Biochemist: The target is phosphoribosylglycinamide formyltransferase from Tissierellia bacterium.

Target sequence: MPSLGRIAIFASGSGSTFAYLADEGREWFEVVALFCNRPNAGVIEKAAARHVPVVLIEQDGAWKKTLEDLDPDLVCLAGYLKPFPEDLVDRFRGKVLNVHPALLPKFGGKGFYGHYVHEAVIASGEKLSGASVHLVDEGIDTGMILAQSSVDVREGMDAEALAQAVQAVEKPLYLETIRKVLEEQRESTN

Starting minibinder: MKIVKKKRLIFPVKSKTVIVDVFLTENGDASFWFMPESGSSVTIDDFSDEQLEEIKKVMKELKK

A model of the two together, with the target as the first chain:
């Protein structure tokens, strides 16, 4: 009877990556909770529809103990728009992942989120874009890069078309990277 | 998104063996990804121009 990995997902918005991971990852992991800092975010309805517990991230900090008590195998940031707290980076070192919609180290760091990334890529004249999955450290988008996937930036492509192309590769990249890291964890405990 | 064709390439990058999967989606778009073995830090910028050209040739081949 294979043991499922246990992951916690952090999100701030619509939750399309949350939904993809929760639906497509069922063979390899269970999403044990959604952590969300915005009580009206669309991801909360997606979690409820999938019977995934929701933990609101509030200023009293109670969510930190909830995360520690859950003790997930991985913490996966997916459209989470706040810095991940440094004390939890330390507690979960090597276990906190993020997906970013650019070929890091380019187009990473403060101000590069969502649509702004793709606008910057288009304005730069780059011929490739893509997505990166990385470990989270104390910086913004600066941790070890675990995986990348590319898309062509075609002549005349606008930021919306690029965003759609990047979204199409970033979700399966994240799923496969999570699967690989969970398998590596399992092998090191044997 | 469904992958309808896939070809695997293997390159030495930063003294590591890196597996690159090149694929075609059902929409006719080609792409690739790579996931270096744990403990290595390999990004797209570490590939040589020759390696990237080989990947691009495979992407064109998959498109017909």
């Amino acid at each position: 009877m294979p043991s499922l990995g246990r992951i916690a997902i952090f999100a701030s918005g619509s939750g399309s990556t949350f939904a993809y991971l929760a639906d497509e990852g069922r063979e390899w992991f269970e999403v044990v909770a959604l952590f969300c800092n915005r009580p009206n975010a669309g991801v909360i309805e997606k979690a409820a529809a999938r019977h995934v517990p929701v933990v609101l991230i509030e200023q009293d900090g109670a969510w930190k103990k909830t995360l520690e008590d859950l003790d997930p195998d991985l913490v996966c940031l997916a459209g989470y728009l706040k810095p991940f707290p440094e004390d939890l980076v330390d507690r979960f070192r090597g276990k906190v992942l993020n997906v970013h919609p650019a070929l890091l180290p380019k187009f990473g760091g403060k101000g590069f989120y969502g649509h702004y990334v793709h606008e910057a890529v288009i304005a730069s004249g780059e011929k490739l874009s893509g997505a990166s999955v990385h470990l989270v450290d104390e910086g913004i988008d600066t941790g070890m890069i675990l995986a990348q996937s590319s898309v062509d930036v075609r002549e005349g492509m606008d930021a919306e078309a690029l965003a759609q192309a990047v979204q199409a590769v970033e979700k399966p990249l994240y799923l496969e990277t999570i699967r690989k890291v969970l398998e590596e964890q399992r092998e090191s405990t044997n | 998104m469904k992958i309808v064709k896939k070809k695997r390439l293997i390159f030495p990058v930063k003294s590591k063996t890196v597996i690159v999967d090149v694929f075609l989606t059902e929409n006719g778009d080609a792409s690739f990804w790579f996931m270096p073995e744990s403990g290595s830090s390999v990004t797209i910028d570490d590939f040589s121009d020759e390696q990237l050209e080989e990947i691009k040739k495979v992407m064109k081949e998959l498109k017909k």

Structural biologist: All structures and effects here are predictions, with no input from binding measurements.

Biochemist: What does the binder replacement M59K do?

Structural biologist: M59, in the binder's helix, only grazes target D152. The modelled interaction gets stronger with lysine, so this variant becomes the parent sequence. K59 forms a salt bridge with D152, and a polar side chain probably suits this acidic spot better than methionine.

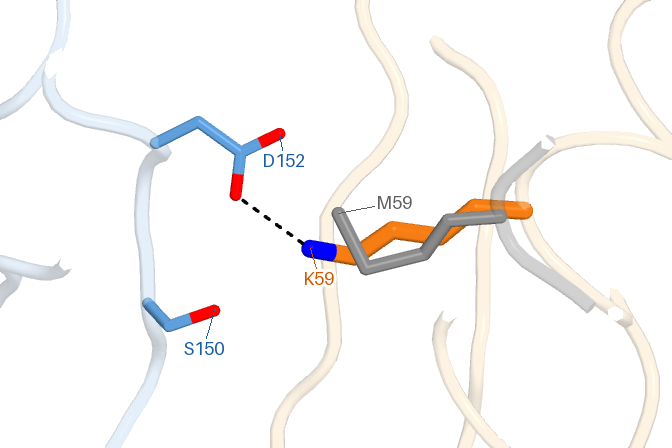
M59K beside target S150 and D152, with the old side chain gray, the new one orange and target residues blue. In every panel, a dashed line is a polar contact in that particular model; the text counts only contacts that most of the models share.

Biochemist: What about F32H, in the binder's third strand?

Structural biologist: F32 packs against target S150, and its backbone hydrogen-bonds with target S149 and S150. Histidine is predicted to destabilize the complex and is not kept. It preserves those contacts and even adds a hydrogen bond to S150, which perhaps cannot make up for losing the larger, more hydrophobic ring.

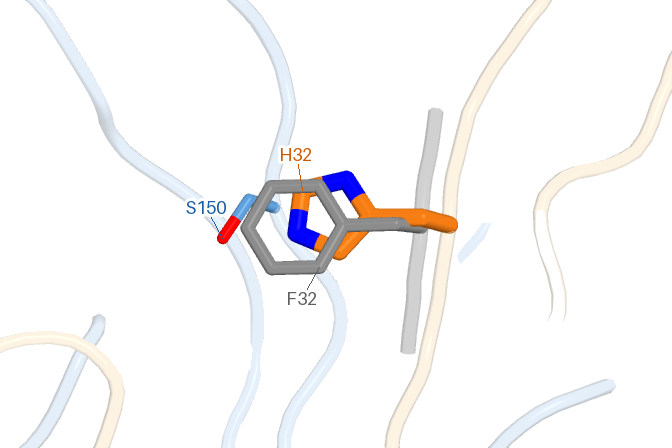
F32H beside target S150.

Biochemist: And D29L, in the same strand?

Structural biologist: D29 forms a salt bridge with target R154. The modelled interaction is essentially unchanged, so aspartate stays. Leucine gives up the bridge and brushes A165, A168 and V169 on a target helix, suggesting that this charge pair is dispensable.

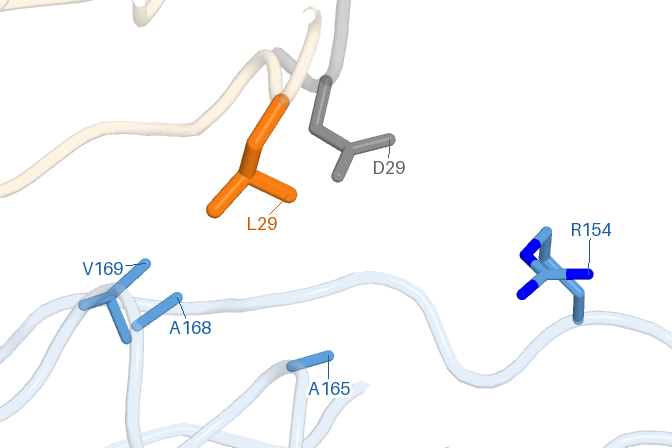
D29L with target R154, A165, A168 and V169.

Biochemist: How does F34T fare?

Structural biologist: F34, also in that strand, pairs backbones with target Q148 and packs against it. With threonine the modelled interaction gets weaker, and F34 is retained. The pairing survives, but position 34 stops packing on Q148, although binder I44 now does. A short, branched side chain may cover Q148 too poorly.

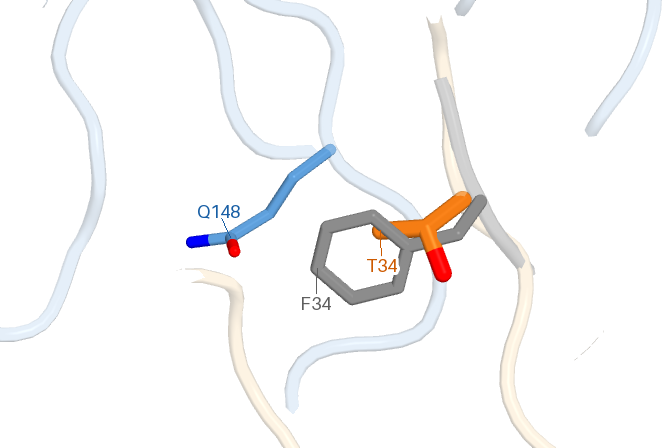
F34T beside target Q148.

Biochemist: What happens with S31A and G39A together?

Structural biologist: In the binder's strand, S31 hydrogen-bonds to the backbone of target S150, while G39, in a loop, hardly reaches target M144. The pair is predicted to destabilize the complex and is dropped. A31 lacks the bond and only skims target S150, V151 and V169, and A39 remains marginal at M144. The lost hydroxyl or a stiffer loop could be responsible, but the two can't be separated.

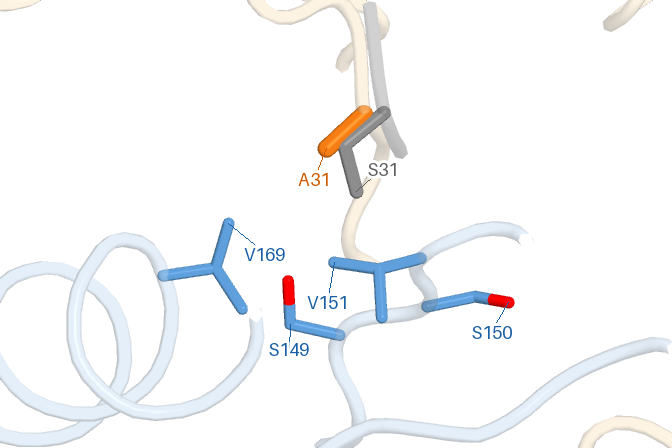
S31A with target S149, S150, V151 and V169.

Biochemist: Back in the binder's helix, what does K59N do?

Structural biologist: K59 holds the salt bridge to target D152. Asparagine leaves the modelled interaction about as strong, and lysine stays. N59 has no lasting contact with the target, so the earlier gain may owe as much to exchanging methionine for a polar residue as to the bridge.

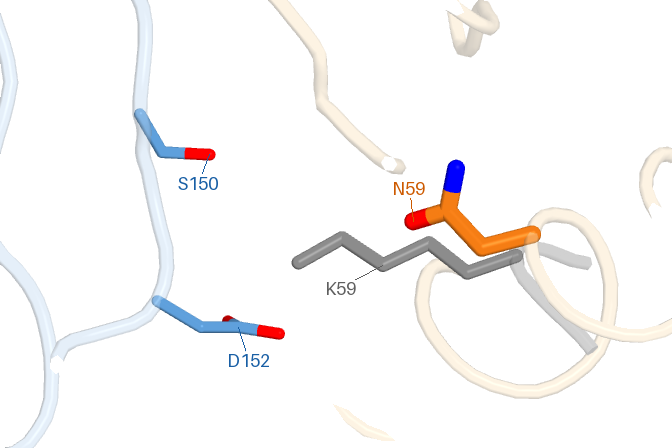
K59N with target S150 and D152.

Biochemist: And D45E?

Structural biologist: D45, in a binder loop, makes a salt bridge with target K106. No appreciable change in stability is predicted, and the parent sequence stands. The longer glutamate packs against target P105 instead, apparently an even trade.

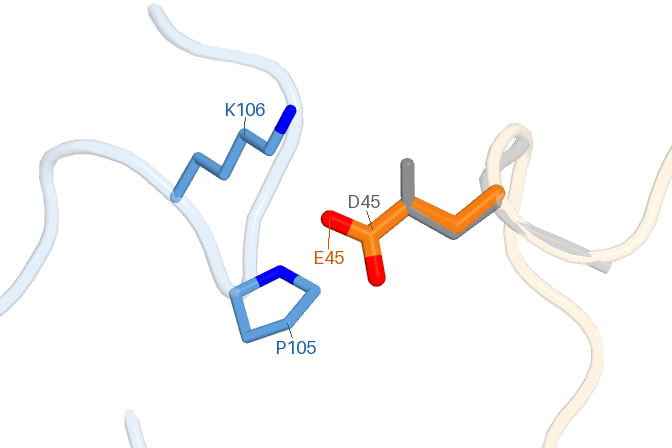
D45E with target P105 and K106.

Biochemist: What comes of W33S?

Structural biologist: W33 extends from the third strand to pack against target S149, P172, L173 and E176. Serine is predicted to stabilize the complex and is carried forward. S33 packs only against S149, so the contacts don't explain the gain. Possibly tryptophan crowds the space where the binder's strand meets the target's helix.

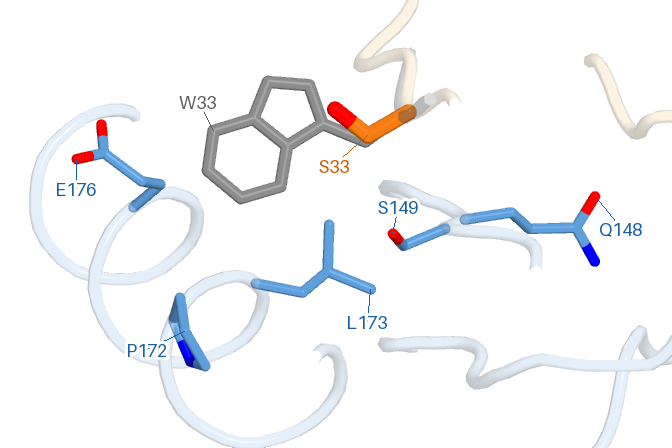
W33S with target Q148, S149, P172, L173 and E176.

Biochemist: What if S41N is combined with D45E?

Structural biologist: Both lie in binder loops. S41 has no persistent target contact, and D45 now only grazes target P105 and K106. The modelled interaction gets stronger, and both replacements enter the parent sequence. N41 hydrogen-bonds to the backbone of target I145, E45 packs on P105, and binder S38 gains a hydrogen bond to target E184. Since D45E alone was neutral, the longer reach of N41 is a plausible cause, but S41N is not tested separately.

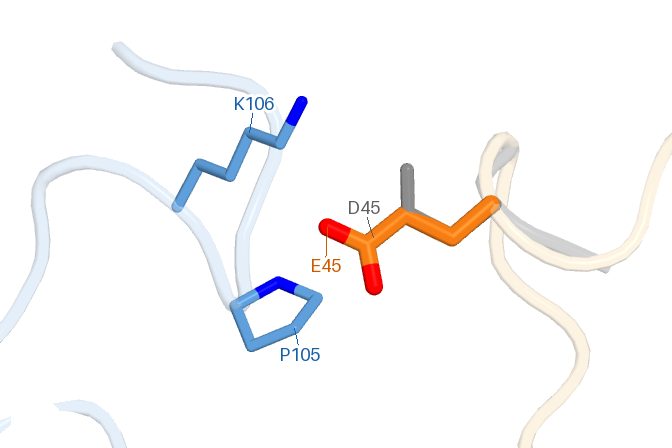
D45E, from the variant that also carries S41N, with target P105 and K106.

Biochemist: How about E37V?

Structural biologist: E37, in a binder loop, makes only glancing contact with target K180. Valine gives a weaker modelled interaction, so glutamate remains. V37 touches K180 just as lightly, leaving the result unexplained by contacts. An acid may be more comfortable near that lysine, or a branched residue may strain the loop.

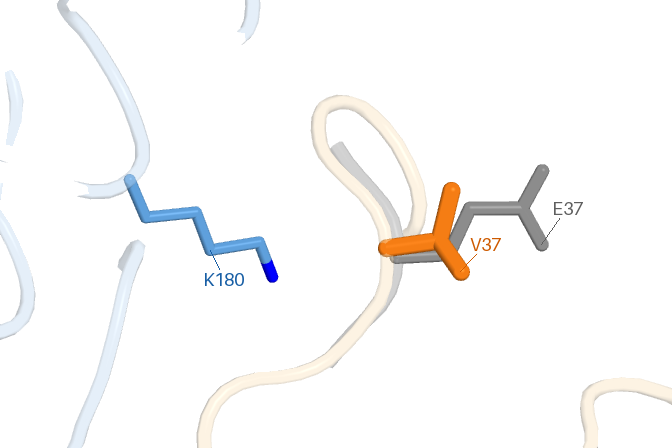
E37V beside target K180.

Biochemist: What does D29L do in the current parent sequence?

Structural biologist: Here D29 is only loosely in touch with target R154. This time leucine is predicted to destabilize the complex, and it is discarded. L29 packs against target V151, evidently without benefit. The contacts don't account for the differing outcomes, which suggest that the effect depends on the rest of the binder.

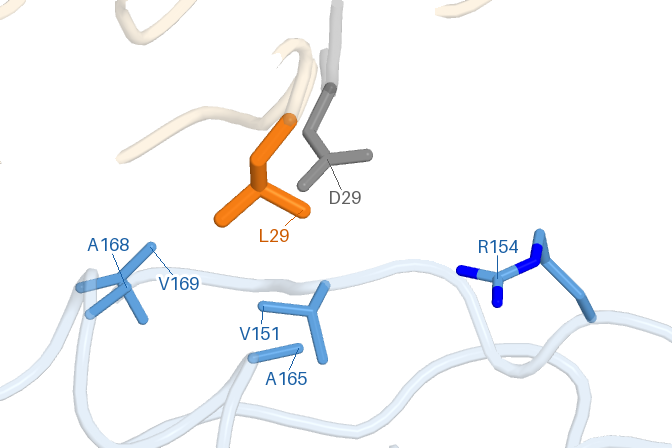
D29L with target V151, R154, A165, A168 and V169.

Biochemist: And K59P?

Structural biologist: K59 still pairs with target D152. The modelled interaction gets far weaker, and lysine is kept. P59 makes no stable target contact, and hydrogen bonds from binder S31 to target S150, and from the F32 backbone to target S149 and S150, are lost. Asparagine gave up the salt bridge harmlessly, so the likelier cause is proline distorting the helix and unsettling the binding strand.

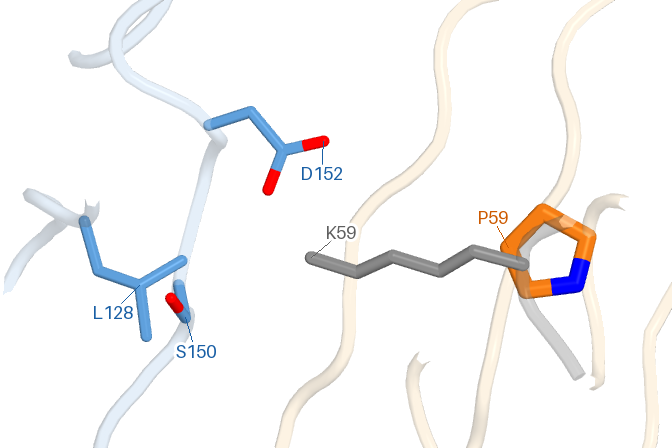
K59P with target L128, S150 and D152.

Biochemist: What about T25L, in the binder's second strand?

Structural biologist: T25 has no consistent contact with the target. Predicted stability stays about level, so threonine remains. L25 just reaches target A168 and V169, while binder F32 loses a backbone hydrogen bond to target S150. These changes may be too minor to matter, or may cancel.

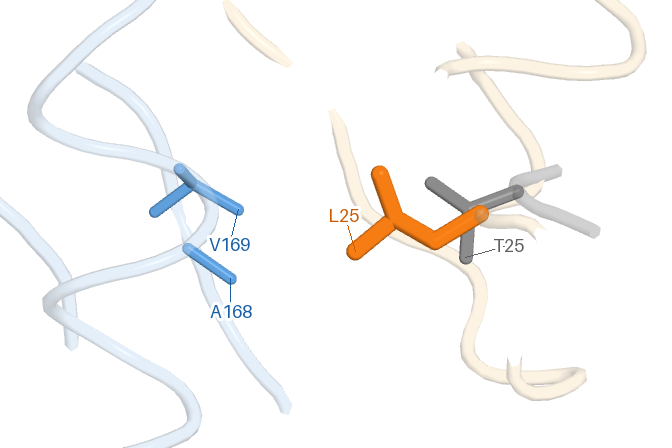
T25L with target A168 and V169.

Biochemist: How does S33N compare?

Structural biologist: S33 rests against target S149. Asparagine neither strengthens nor weakens the modelled interaction noticeably, and serine stays. N33 packs on the same residue, consistent with this site accepting compact polar side chains.

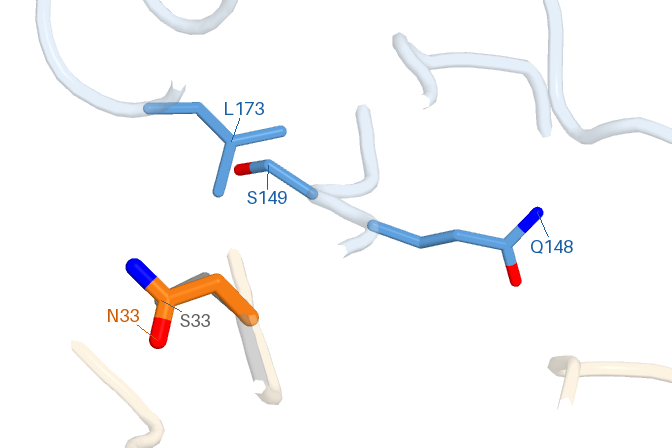
S33N with target Q148, S149 and L173.

Biochemist: And S31G together with F34Q?

Structural biologist: S31 bonds to the backbone of target S150, and F34 pairs with and packs on target Q148. The predicted stability is much the same, so the parent sequence is retained. G31 loses its bond, while Q34 keeps the pairing and packing and adds a hydrogen bond to Q148. Binder T43 and I44 gain packing on target P105 and Q148, respectively, but backbone bonds from binder F32 to target S149 and binder M35 to target K180 disappear. Gains may offset losses, and glutamine may cover Q148 where threonine cannot, though neither replacement is isolated.

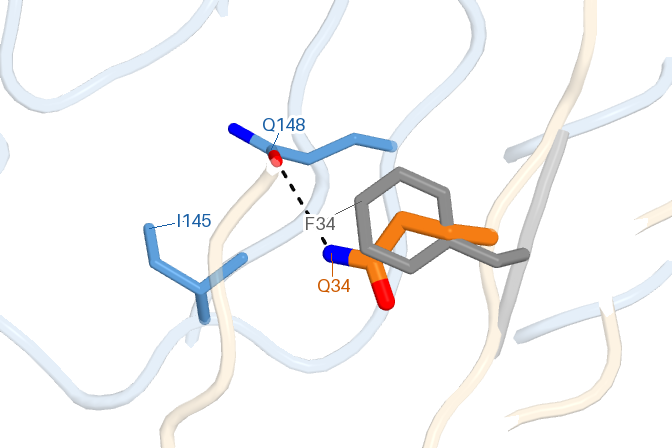
F34Q with target I145 and Q148.

Biochemist: Which design is best overall?

Structural biologist: The one carrying W33S, S41N, D45E and M59K. Its modelled interaction is far stronger than the starting design's, and its interface is predicted with confidence.

Final sequence: MKIVKKKRLIFPVKSKTVIVDVFLTENGDASFSFMPESGSNVTIEDFSDEQLEEIKKVKKELKK

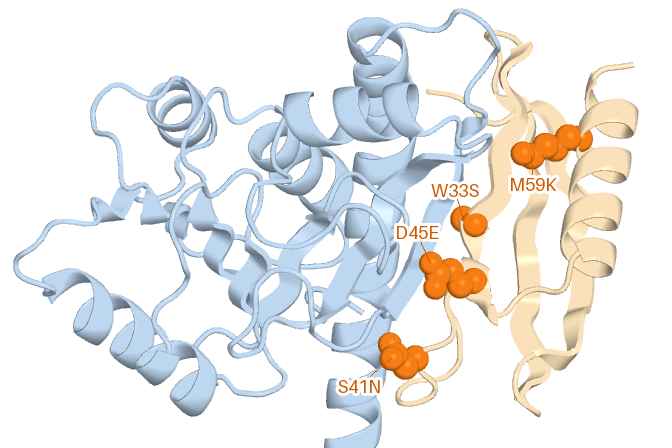
The final complex, with the target pale blue, the binder pale orange and side chains that differ from the start as orange spheres.

Biochemist: So what does this target want from a binder?

Structural biologist: The predictions favor a strand, binder residues 31 to 34, that pairs with target Q148 to S150. They favor phenylalanine at 32, a compact polar residue at 33, and enough length at 34 to cover Q148. Serine at 31 bonds to the target's backbone, though it may not be essential.

Around that strand, the best model places hydrophobic binder residues F23 on target V169, M35 on target A147 and the helix near K180, and I44 on target L103. It also favors N41 reaching the target's I145 backbone, in combination with E45 on target P105, and a polar, helix-compatible residue at 59 near target D152.

The predictions argue against helix-breaking proline at 59, histidine at 32, tryptophan at 33, threonine at 34, valine at 37, leucine at 29 in the improved binder, and alanines at 31 and 39 together. Extra contacts alone do not guarantee a stronger modelled interaction.